The target is a phage tail assembly protein from Eubacteriales, possibly just one domain of it: MSKEKELNLKTVQEDAAEAERVAEEAKREQDAGSYTHTFKMPFQWKGRTFESLTFDWTVLKGKDHLEIEQELLAKGRTLVSPAFTGDFLAGMAARACTERDEKGKRVIDGQAVEEMDMADFQAITRKARGFLLRAG

The binder is a nanobody, which starts as: EVQLVESGGGLVQPGGSLRLSCAASGFTFSIRAMAWFRQAPGKEREFVAESIRGRRPNYGASVVGRFTMSRDDSKNTVYLQMNSLRAEDTAVYYCAARLTYNPDEPYEYWGQGTLVTVSS

The two are predicted to dock like this:
Amino acid sequence: MSKEKELNLKTVQEDAAEAERVAEEAKREQDAGSYTHTFKMPFQWKGRTFESLTFDWTVLKGKDHLEIEQELLAKGRTLVSPAFTGDFLAGMAARACTERDEKGKRVIDGQAVEEMDMADFQAITRKARGFLLRAG
Amino acid sequence: EVQLVESGGGLVQPGGSLRLSCAASGFTFSIRAMAWFRQAPGKEREFVAESIRGRRPNYGASVVGRFTMSRDDSKNTVYLQMNSLRAEDTAVYYCAARLTYNPDEPYEYWGQGTLVTVSS
């Protein structure tokens, strides 16, 4: 066996191991079903300051999907495939956010997510989209 | 109209487990959501968990993965299973009930609280 063939086999084995490691990490994220986002600049919303927010996607059910669609339709949106729009994903993130105030009221709604800096919005909605694509 | 009574609090060592109960009485058929909150000395009351009828439980970030909320509708009772307890879990734990599904409405009915102390 030539050294060139041994190097090619080793490279294939290393690429396969990395691909398996990446797949295991993606599966663990999906299995855990949550995402904690840390803001570079703390997010301020209605008198509160957040250094981080946690989104637990596992609390979402089909009723949440349908209710978000109804909310968007009430805003005058025409929905053909709403699961991938930014405002739909913001609604998902809002429903998955674990923050409640001292009276148990929701703190982070879809408007809060939409008012984040673009980088934070994209990071959060990308995780929401990833959960949807892996669930279905 | 609705009364809530917590029980099951006590002293436990770090890493231990406890199960809290909250029995509801009165107009229980109107309850749409029940929740657990806690308040440590000198701190604001903190959301712990909620069970909205027809949905999976929601957990606060500080307890997710360690606490599990469940309900027994035949007894009008909710439970909080607390595992892997830490000193920072020391608090008075309150049960609360809400008559609407709307997450923008506050919890209206509260129990008296049960003390959980996590200490060596």

The site lies largely on a highly charged target loop running from Thr98 to Arg106, along with Asp56 on a strand and a mostly helical stretch from Thr58 to Asp64. The nanobody meets it with two of its binding loops, CDR2 and CDR3, and with part of its framework. Residues are numbered sequentially along each chain, without an antibody numbering scheme, and every swap is in the binder. All the structures and binding outcomes here are computed predictions, and none is a measurement.

What happens when the starting sequence takes p.Gly54Asp in CDR2 and p.Pro103Ala in CDR3? The design ranks better and becomes the parent sequence. Both positions keep their contacts: residue 54 hydrogen-bonds through its backbone to target Lys61, and residue 103 pairs backbone to backbone with target Arg106 while resting against it. The binder shifts on the target, however, and its Asn58 gains a hydrogen bond to the backbone of target Thr98. That repositioning may be the benefit, though neither swap can take the credit alone.

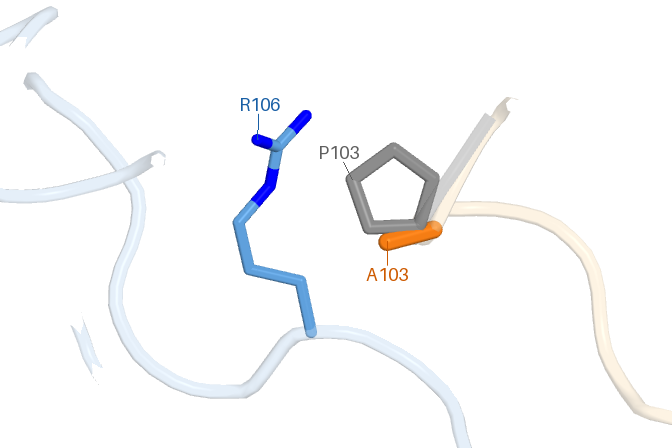
The swap p.Pro103Ala is shown beside target Arg106, with the old side chain gray, the new one orange and the target blue. Here and below, any dashes link polar atoms that lie close in one sampled model; the description keeps to bonds found in a majority of the models.

How does the new parent sequence respond to p.Arg56Ser in CDR2 and p.Pro106Tyr in CDR3? The modelled interface deteriorates sharply, and no reliable binding pose emerges. In the parent sequence, Arg56 touches and hydrogen-bonds to target Thr58, while Pro106 lies against target Lys103 and Lys105. Serine may be too short to reach, and losing the proline ring may loosen CDR3. Neither swap is kept.

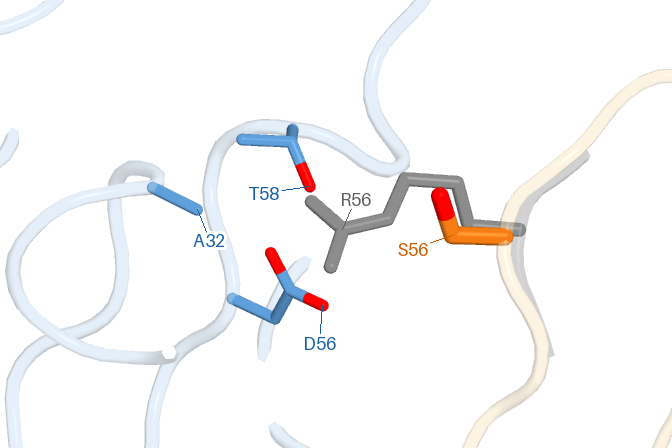
Here p.Arg56Ser appears with target Ala32, Asp56 and Thr58.

What if two CDR3 tyrosines change, through p.Tyr101Phe and p.Tyr107Arg? This design underperforms badly in silico and cannot be placed on the target with confidence. Binder Tyr101 only grazes target Lys63, whereas Tyr107 shares a backbone hydrogen bond with target Lys103 and covers target Gly104. Trading that ring for a positive charge beside a lysine-rich loop looks the likelier cost, but the pair does not isolate it.

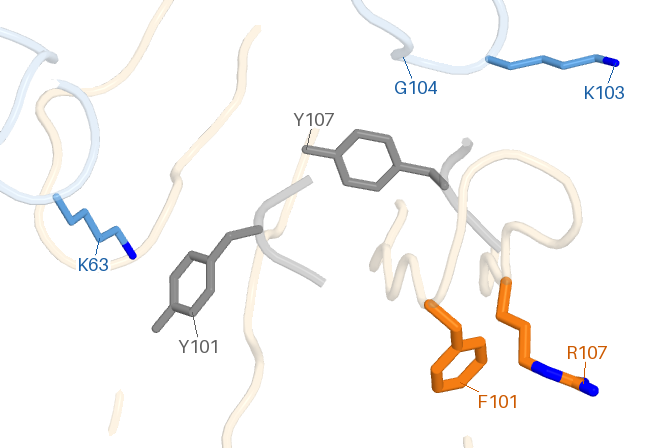
The swaps p.Tyr101Phe and p.Tyr107Arg are drawn with target Lys63, Lys103 and Gly104.

Where do p.Asp104His and p.Tyr107Asn, both in CDR3, leave the design? It ranks far worse, with no dependable pose. Binder Asp104 forms a salt bridge with target Arg106, which histidine cannot reproduce without a negative charge. Asparagine could in principle keep the backbone bond of Tyr107, but it offers much less surface to lay over target Gly104.

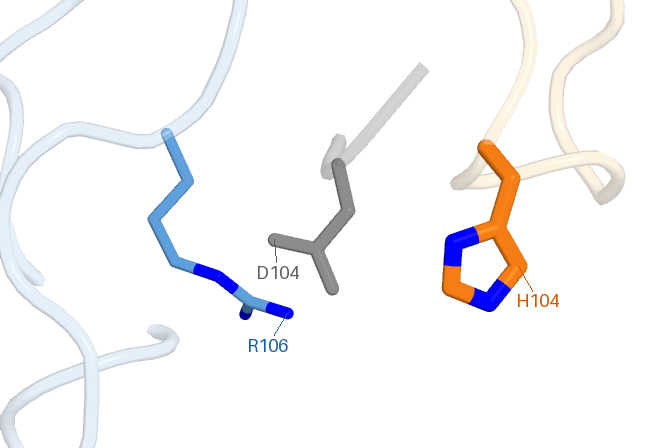
This view shows p.Asp104His and target Arg106.

What comes of restoring glycine with p.Asp54Gly while adding p.Ala103Val? Predicted binding is about the same, so the parent sequence stands. Gly54 now just brushes target Lys61, without the hydrogen bond, while Val103 holds target Arg106 as alanine does. Binder Arg55 also no longer sits close to the like charge of target Lys63. Small losses and gains may cancel, and the aspartate at 54 appears dispensable here.

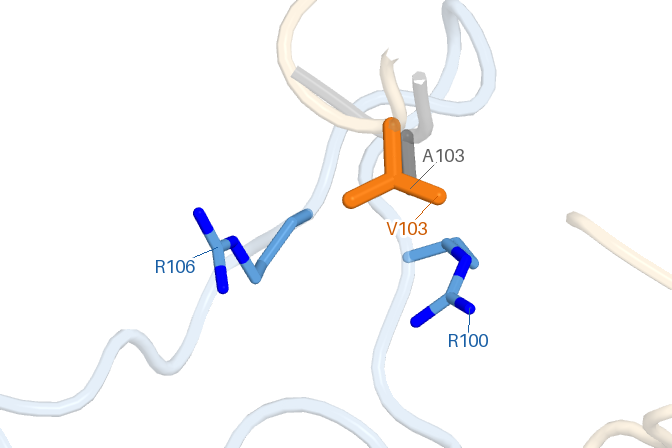
Target Arg100 and Arg106 accompany p.Ala103Val.

How do p.Arg98Gly and p.Asp104Glu fare together in CDR3? The design is predicted to bind much more weakly, and its position on the target is uncertain. Binder Arg98 has only marginal contact with target Gly104, but a glycine there could make the base of the loop too flexible. Glutamate keeps the charge that Asp104 presents to target Arg106, yet its extra carbon may spoil the geometry. Either swap could be responsible.

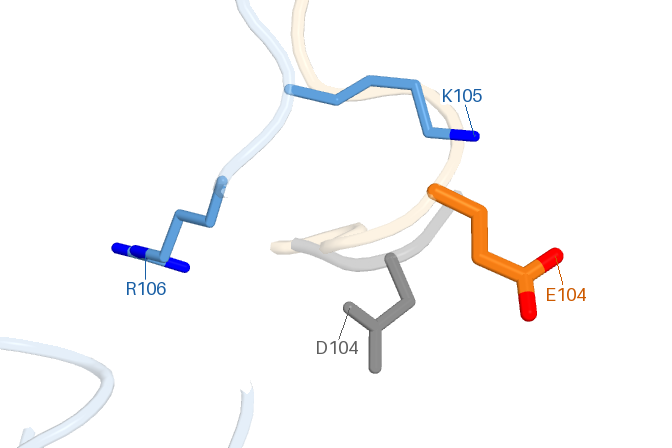
The swap p.Asp104Glu is seen with target Lys105 and Arg106.

What follows from p.Arg56Lys in CDR2 and p.Tyr101Asp in CDR3? The modelled interaction gets stronger, and both swaps enter the parent sequence. Lys56 retains arginine's hydrogen bond and close contact with target Thr58, and adds a salt bridge to target Asp56. At binder position 101, a tyrosine that hardly meets target Lys63 gives way to an aspartate that forms a salt bridge with it. Each new side chain finds an opposite charge, which plausibly explains the gain, although their shares are unknown.

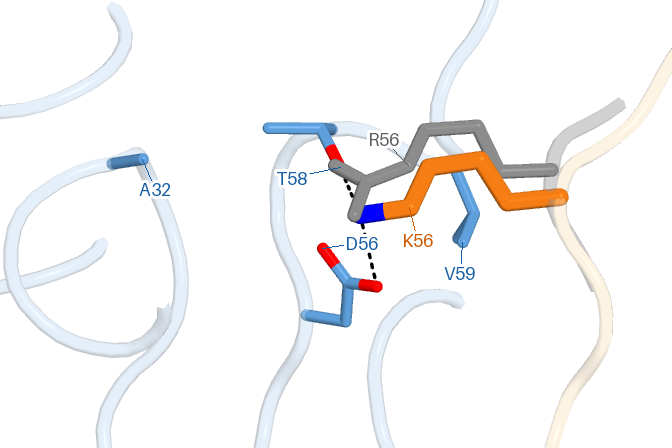
Target Ala32, Asp56, Thr58 and Val59 are drawn around p.Arg56Lys.

What do two larger hydrophobic residues, p.Ala103Leu and p.Pro106Phe, do in CDR3? The design ranks far below the parent sequence and finds no convincing pose. Binder Ala103 sits against target Arg106, and Pro106 against target Lys103 and Lys105. As in the earlier design with tyrosine at 106, an aromatic ring replaces a compact residue that restrains the backbone. That makes the lost proline a suspect, without clearing the leucine.

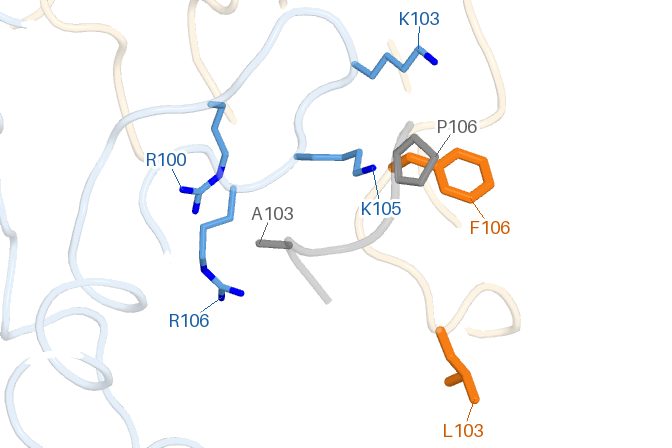
The swaps p.Ala103Leu and p.Pro106Phe appear with target Arg100, Lys103, Lys105 and Arg106.

And if p.Glu50Gly in CDR2 is paired with p.Tyr107Phe in CDR3? The modelled interface deteriorates severely, leaving no trustworthy arrangement to inspect. Glycine removes the side chain with which binder Glu50 forms a salt bridge to target Arg100. Phenylalanine lacks only tyrosine's hydroxyl and could still cover target Gly104, so the missing salt bridge is the more natural explanation, though the hydroxyl may matter too.

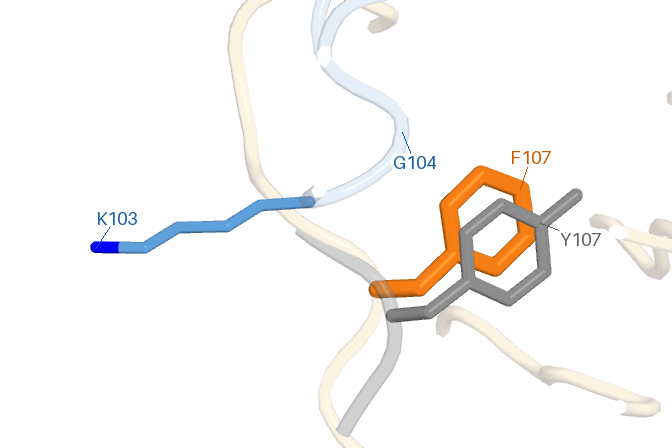
Here p.Tyr107Phe is shown with target Lys103 and Gly104.

What is the effect of p.Tyr59Phe in CDR2 with p.Arg98Phe in CDR3? Predicted binding is much weaker, and the pose is unresolved. Binder Tyr59 scarcely reaches target Thr98, and binder Arg98 scarcely reaches target Gly104, so the contacts do not explain this. Both designs that replace Arg98 fall steeply, which hints at a role in supporting CDR3.

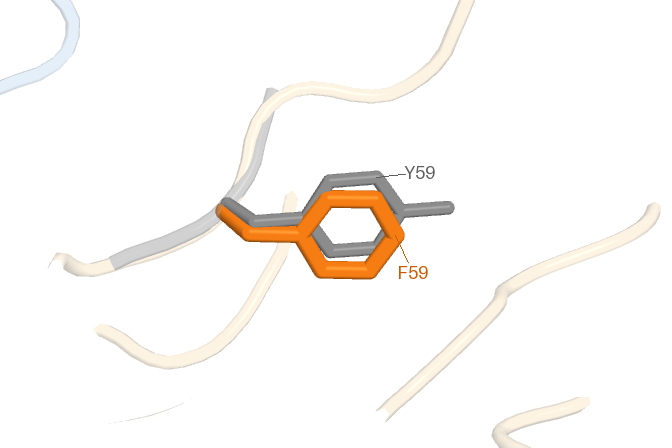
The swap p.Tyr59Phe is shown with no target residue near enough to draw.

How does a design with p.Arg55Lys in CDR2 and p.Ala103Tyr in CDR3 compare? It underperforms by a wide margin in silico. Lys55 still hydrogen-bonds to the backbone of target Val59 and leans on target Lys61, and it avoids the like charge of target Lys63, but it loses arginine's salt bridge to target Asp64. Tyr103 preserves the contacts with target Arg106, while binder Asn58 loses its bond to target Thr98. Those losses may account for the drop. Notice that exchanging arginine for lysine gains a salt bridge at 56 and forfeits one at 55: equal charge does not mean equal reach or shape.

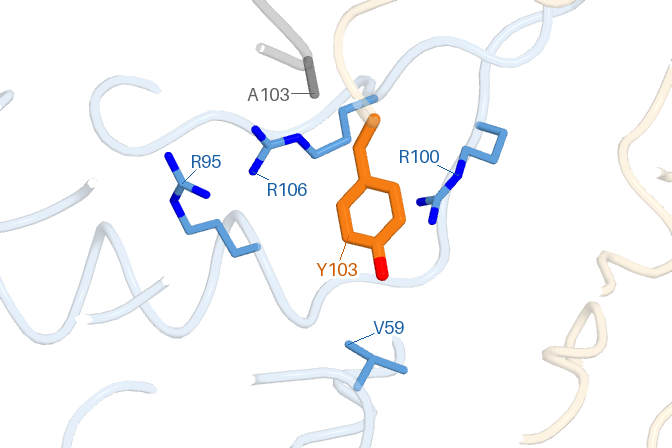
Target Val59, Arg95, Arg100 and Arg106 are shown with p.Ala103Tyr.

What about replacing two aspartates, by p.Asp54Tyr and p.Asp101Lys? The modelled interaction gets far weaker, and the binder has no clear placement. Lysine at binder position 101 puts a positive charge where aspartate pairs with target Lys63, probably turning attraction into repulsion. Residue 54 bonds to target Lys61 through its backbone, which tyrosine could also do, although the added bulk may interfere.

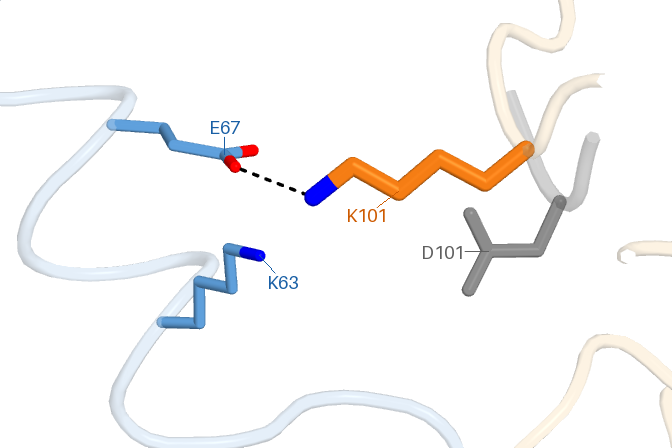
This view shows p.Asp101Lys with target Lys63 and Glu67.

Suppose CDR3 takes p.Asp104Ile and p.Pro106Leu: what then? The design ranks much worse and yields no credible pose. Isoleucine cannot form the salt bridge to target Arg106, and leucine lacks the rigid ring that proline sets against target Lys103 and Lys105. Hydrophobic surface seems a poor substitute for charge and shape along this loop.

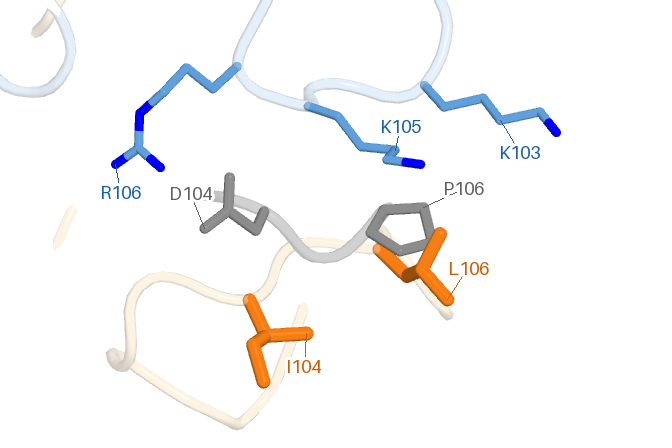
The swaps p.Asp104Ile and p.Pro106Leu are drawn with target Lys103, Lys105 and Arg106.

What happens with two tryptophans in CDR2, p.Asp54Trp and p.Asn58Trp? The design is expected to bind far more weakly, and no well-defined complex results. Binder Asn58 nestles against target Thr98 and hydrogen-bonds to its backbone, a fit that a large indole is unlikely to copy. Position 54, next to target Lys61, also receives a bulky ring, so crowding at either place is plausible.

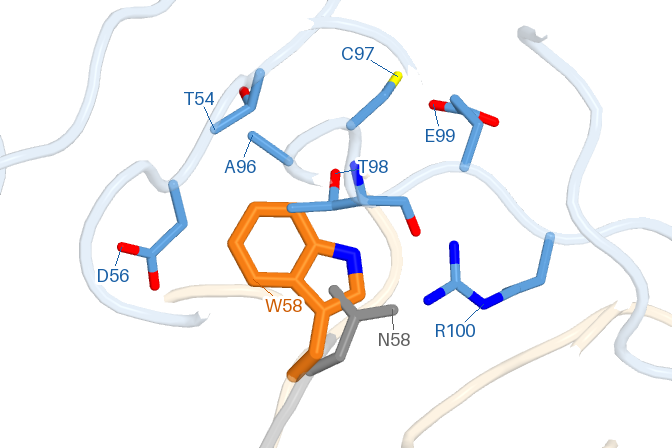
The swap p.Asn58Trp appears with target Thr54, Asp56 and the stretch from Ala96 to Arg100.

How does p.Asp54Gly play out alongside p.Glu105Tyr in CDR3? The design ranks level with the parent sequence, which is retained. Gly54 keeps the backbone bond to target Lys61, and Tyr105, like the glutamate, merely skims target Gly104 and Lys105. Elsewhere, binder Arg98 gains a hydrogen bond to the backbone of target Gly104, and binder Asn83 meets target Ala19 and bonds to its backbone. Extra contacts evidently do not guarantee a better prediction.

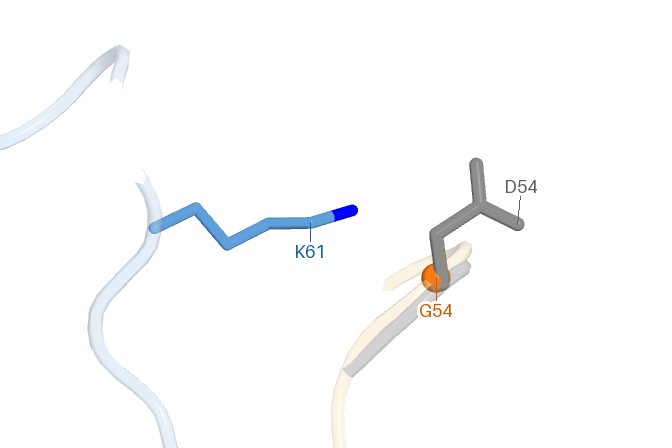
Here p.Asp54Gly is seen beside target Lys61.

What do p.Phe29Ser and p.Arg32Gln bring about in CDR1? This design outperforms the parent sequence in silico and takes its place. Neither position has a steady contact with the target before or after, so the contacts offer no explanation. An indirect effect on loop shape is possible, as is a benefit from carrying less positive charge toward a site rich in lysine and arginine.

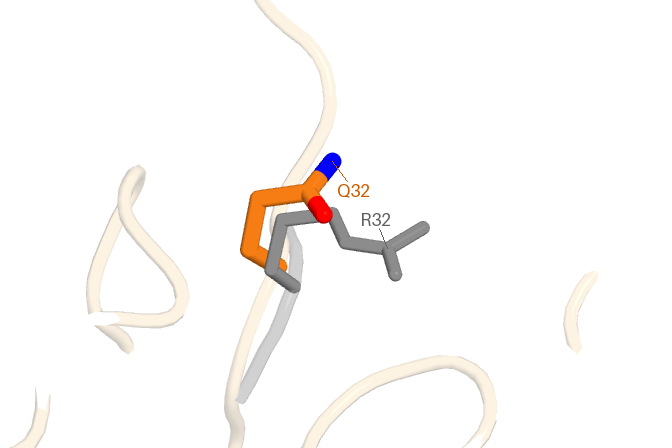
The swap p.Arg32Gln is pictured without target residues, as none lies close enough.

What results from two glutamates in CDR3, p.Pro106Glu and p.Tyr107Glu? The modelled interface deteriorates greatly, and no pose can be trusted. Acids might seem natural partners for target Lys103 and Lys105, but the parent sequence engages this stretch through the close fit of Pro106 and Tyr107 and a backbone hydrogen bond. Opposite charge apparently cannot replace that fit.

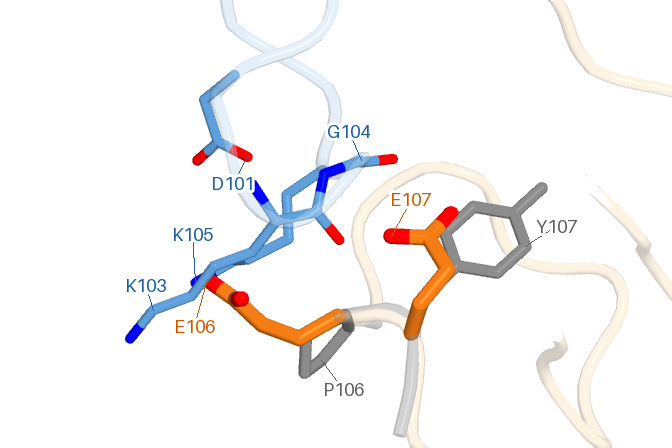
The swaps p.Pro106Glu and p.Tyr107Glu are shown with target Asp101, Lys103, Gly104 and Lys105.

The best design overall carries p.Phe29Ser, p.Arg32Gln, p.Gly54Asp, p.Arg56Lys, p.Tyr101Asp and p.Pro103Ala. It ranks far better than the start, and its interface is predicted with moderate confidence.

Its sequence is: EVQLVESGGGLVQPGGSLRLSCAASGFTSSIQAMAWFRQAPGKEREFVAESIRDRKPNYGASVVGRFTMSRDDSKNTVYLQMNSLRAEDTAVYYCAARLTDNADEPYEYWGQGTLVTVSS

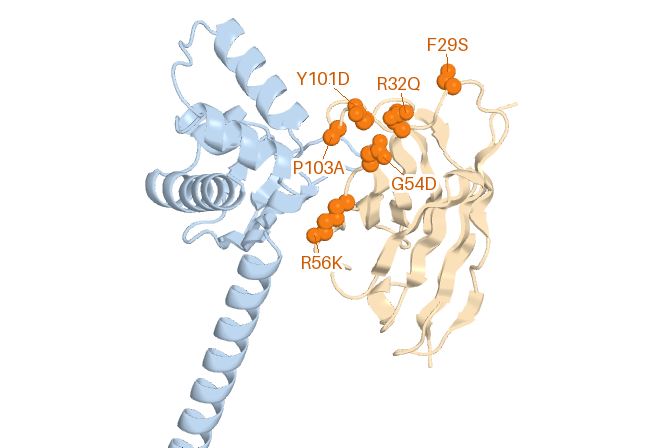
The whole final complex is shown with the target pale blue, the binder pale orange and the side chains that differ from the start as orange spheres.

What, then, does this target want from a binder? The predictions favor precisely placed charges: binder Glu50, Asp101 and Asp104 facing target Arg100, Lys63 and Arg106, and binder Arg55 and Lys56 facing target Asp64 and Asp56, respectively. They also favor a close fit along the target's loop, with a small polar Asn58, a compact alanine or valine at 103, a rigid Pro106 and an aromatic Tyr107. Framework residues Phe37, Arg45 and Phe47, never varied, contact the same loop. Position 54 works through its backbone and accepts glycine or aspartate, while CDR1 does better with Ser29 and Gln32 together, for reasons unknown.

The predictions disfavor designs that remove, reverse or resize the paired charges, put bulky residues at binder positions 54, 58 or 103, or replace binder Arg98, Pro106 or Tyr107. Because the swaps come in pairs, each single-position preference is an inference, best supported at 104, 106 and 107, where several different replacements all accompany much weaker predicted binding.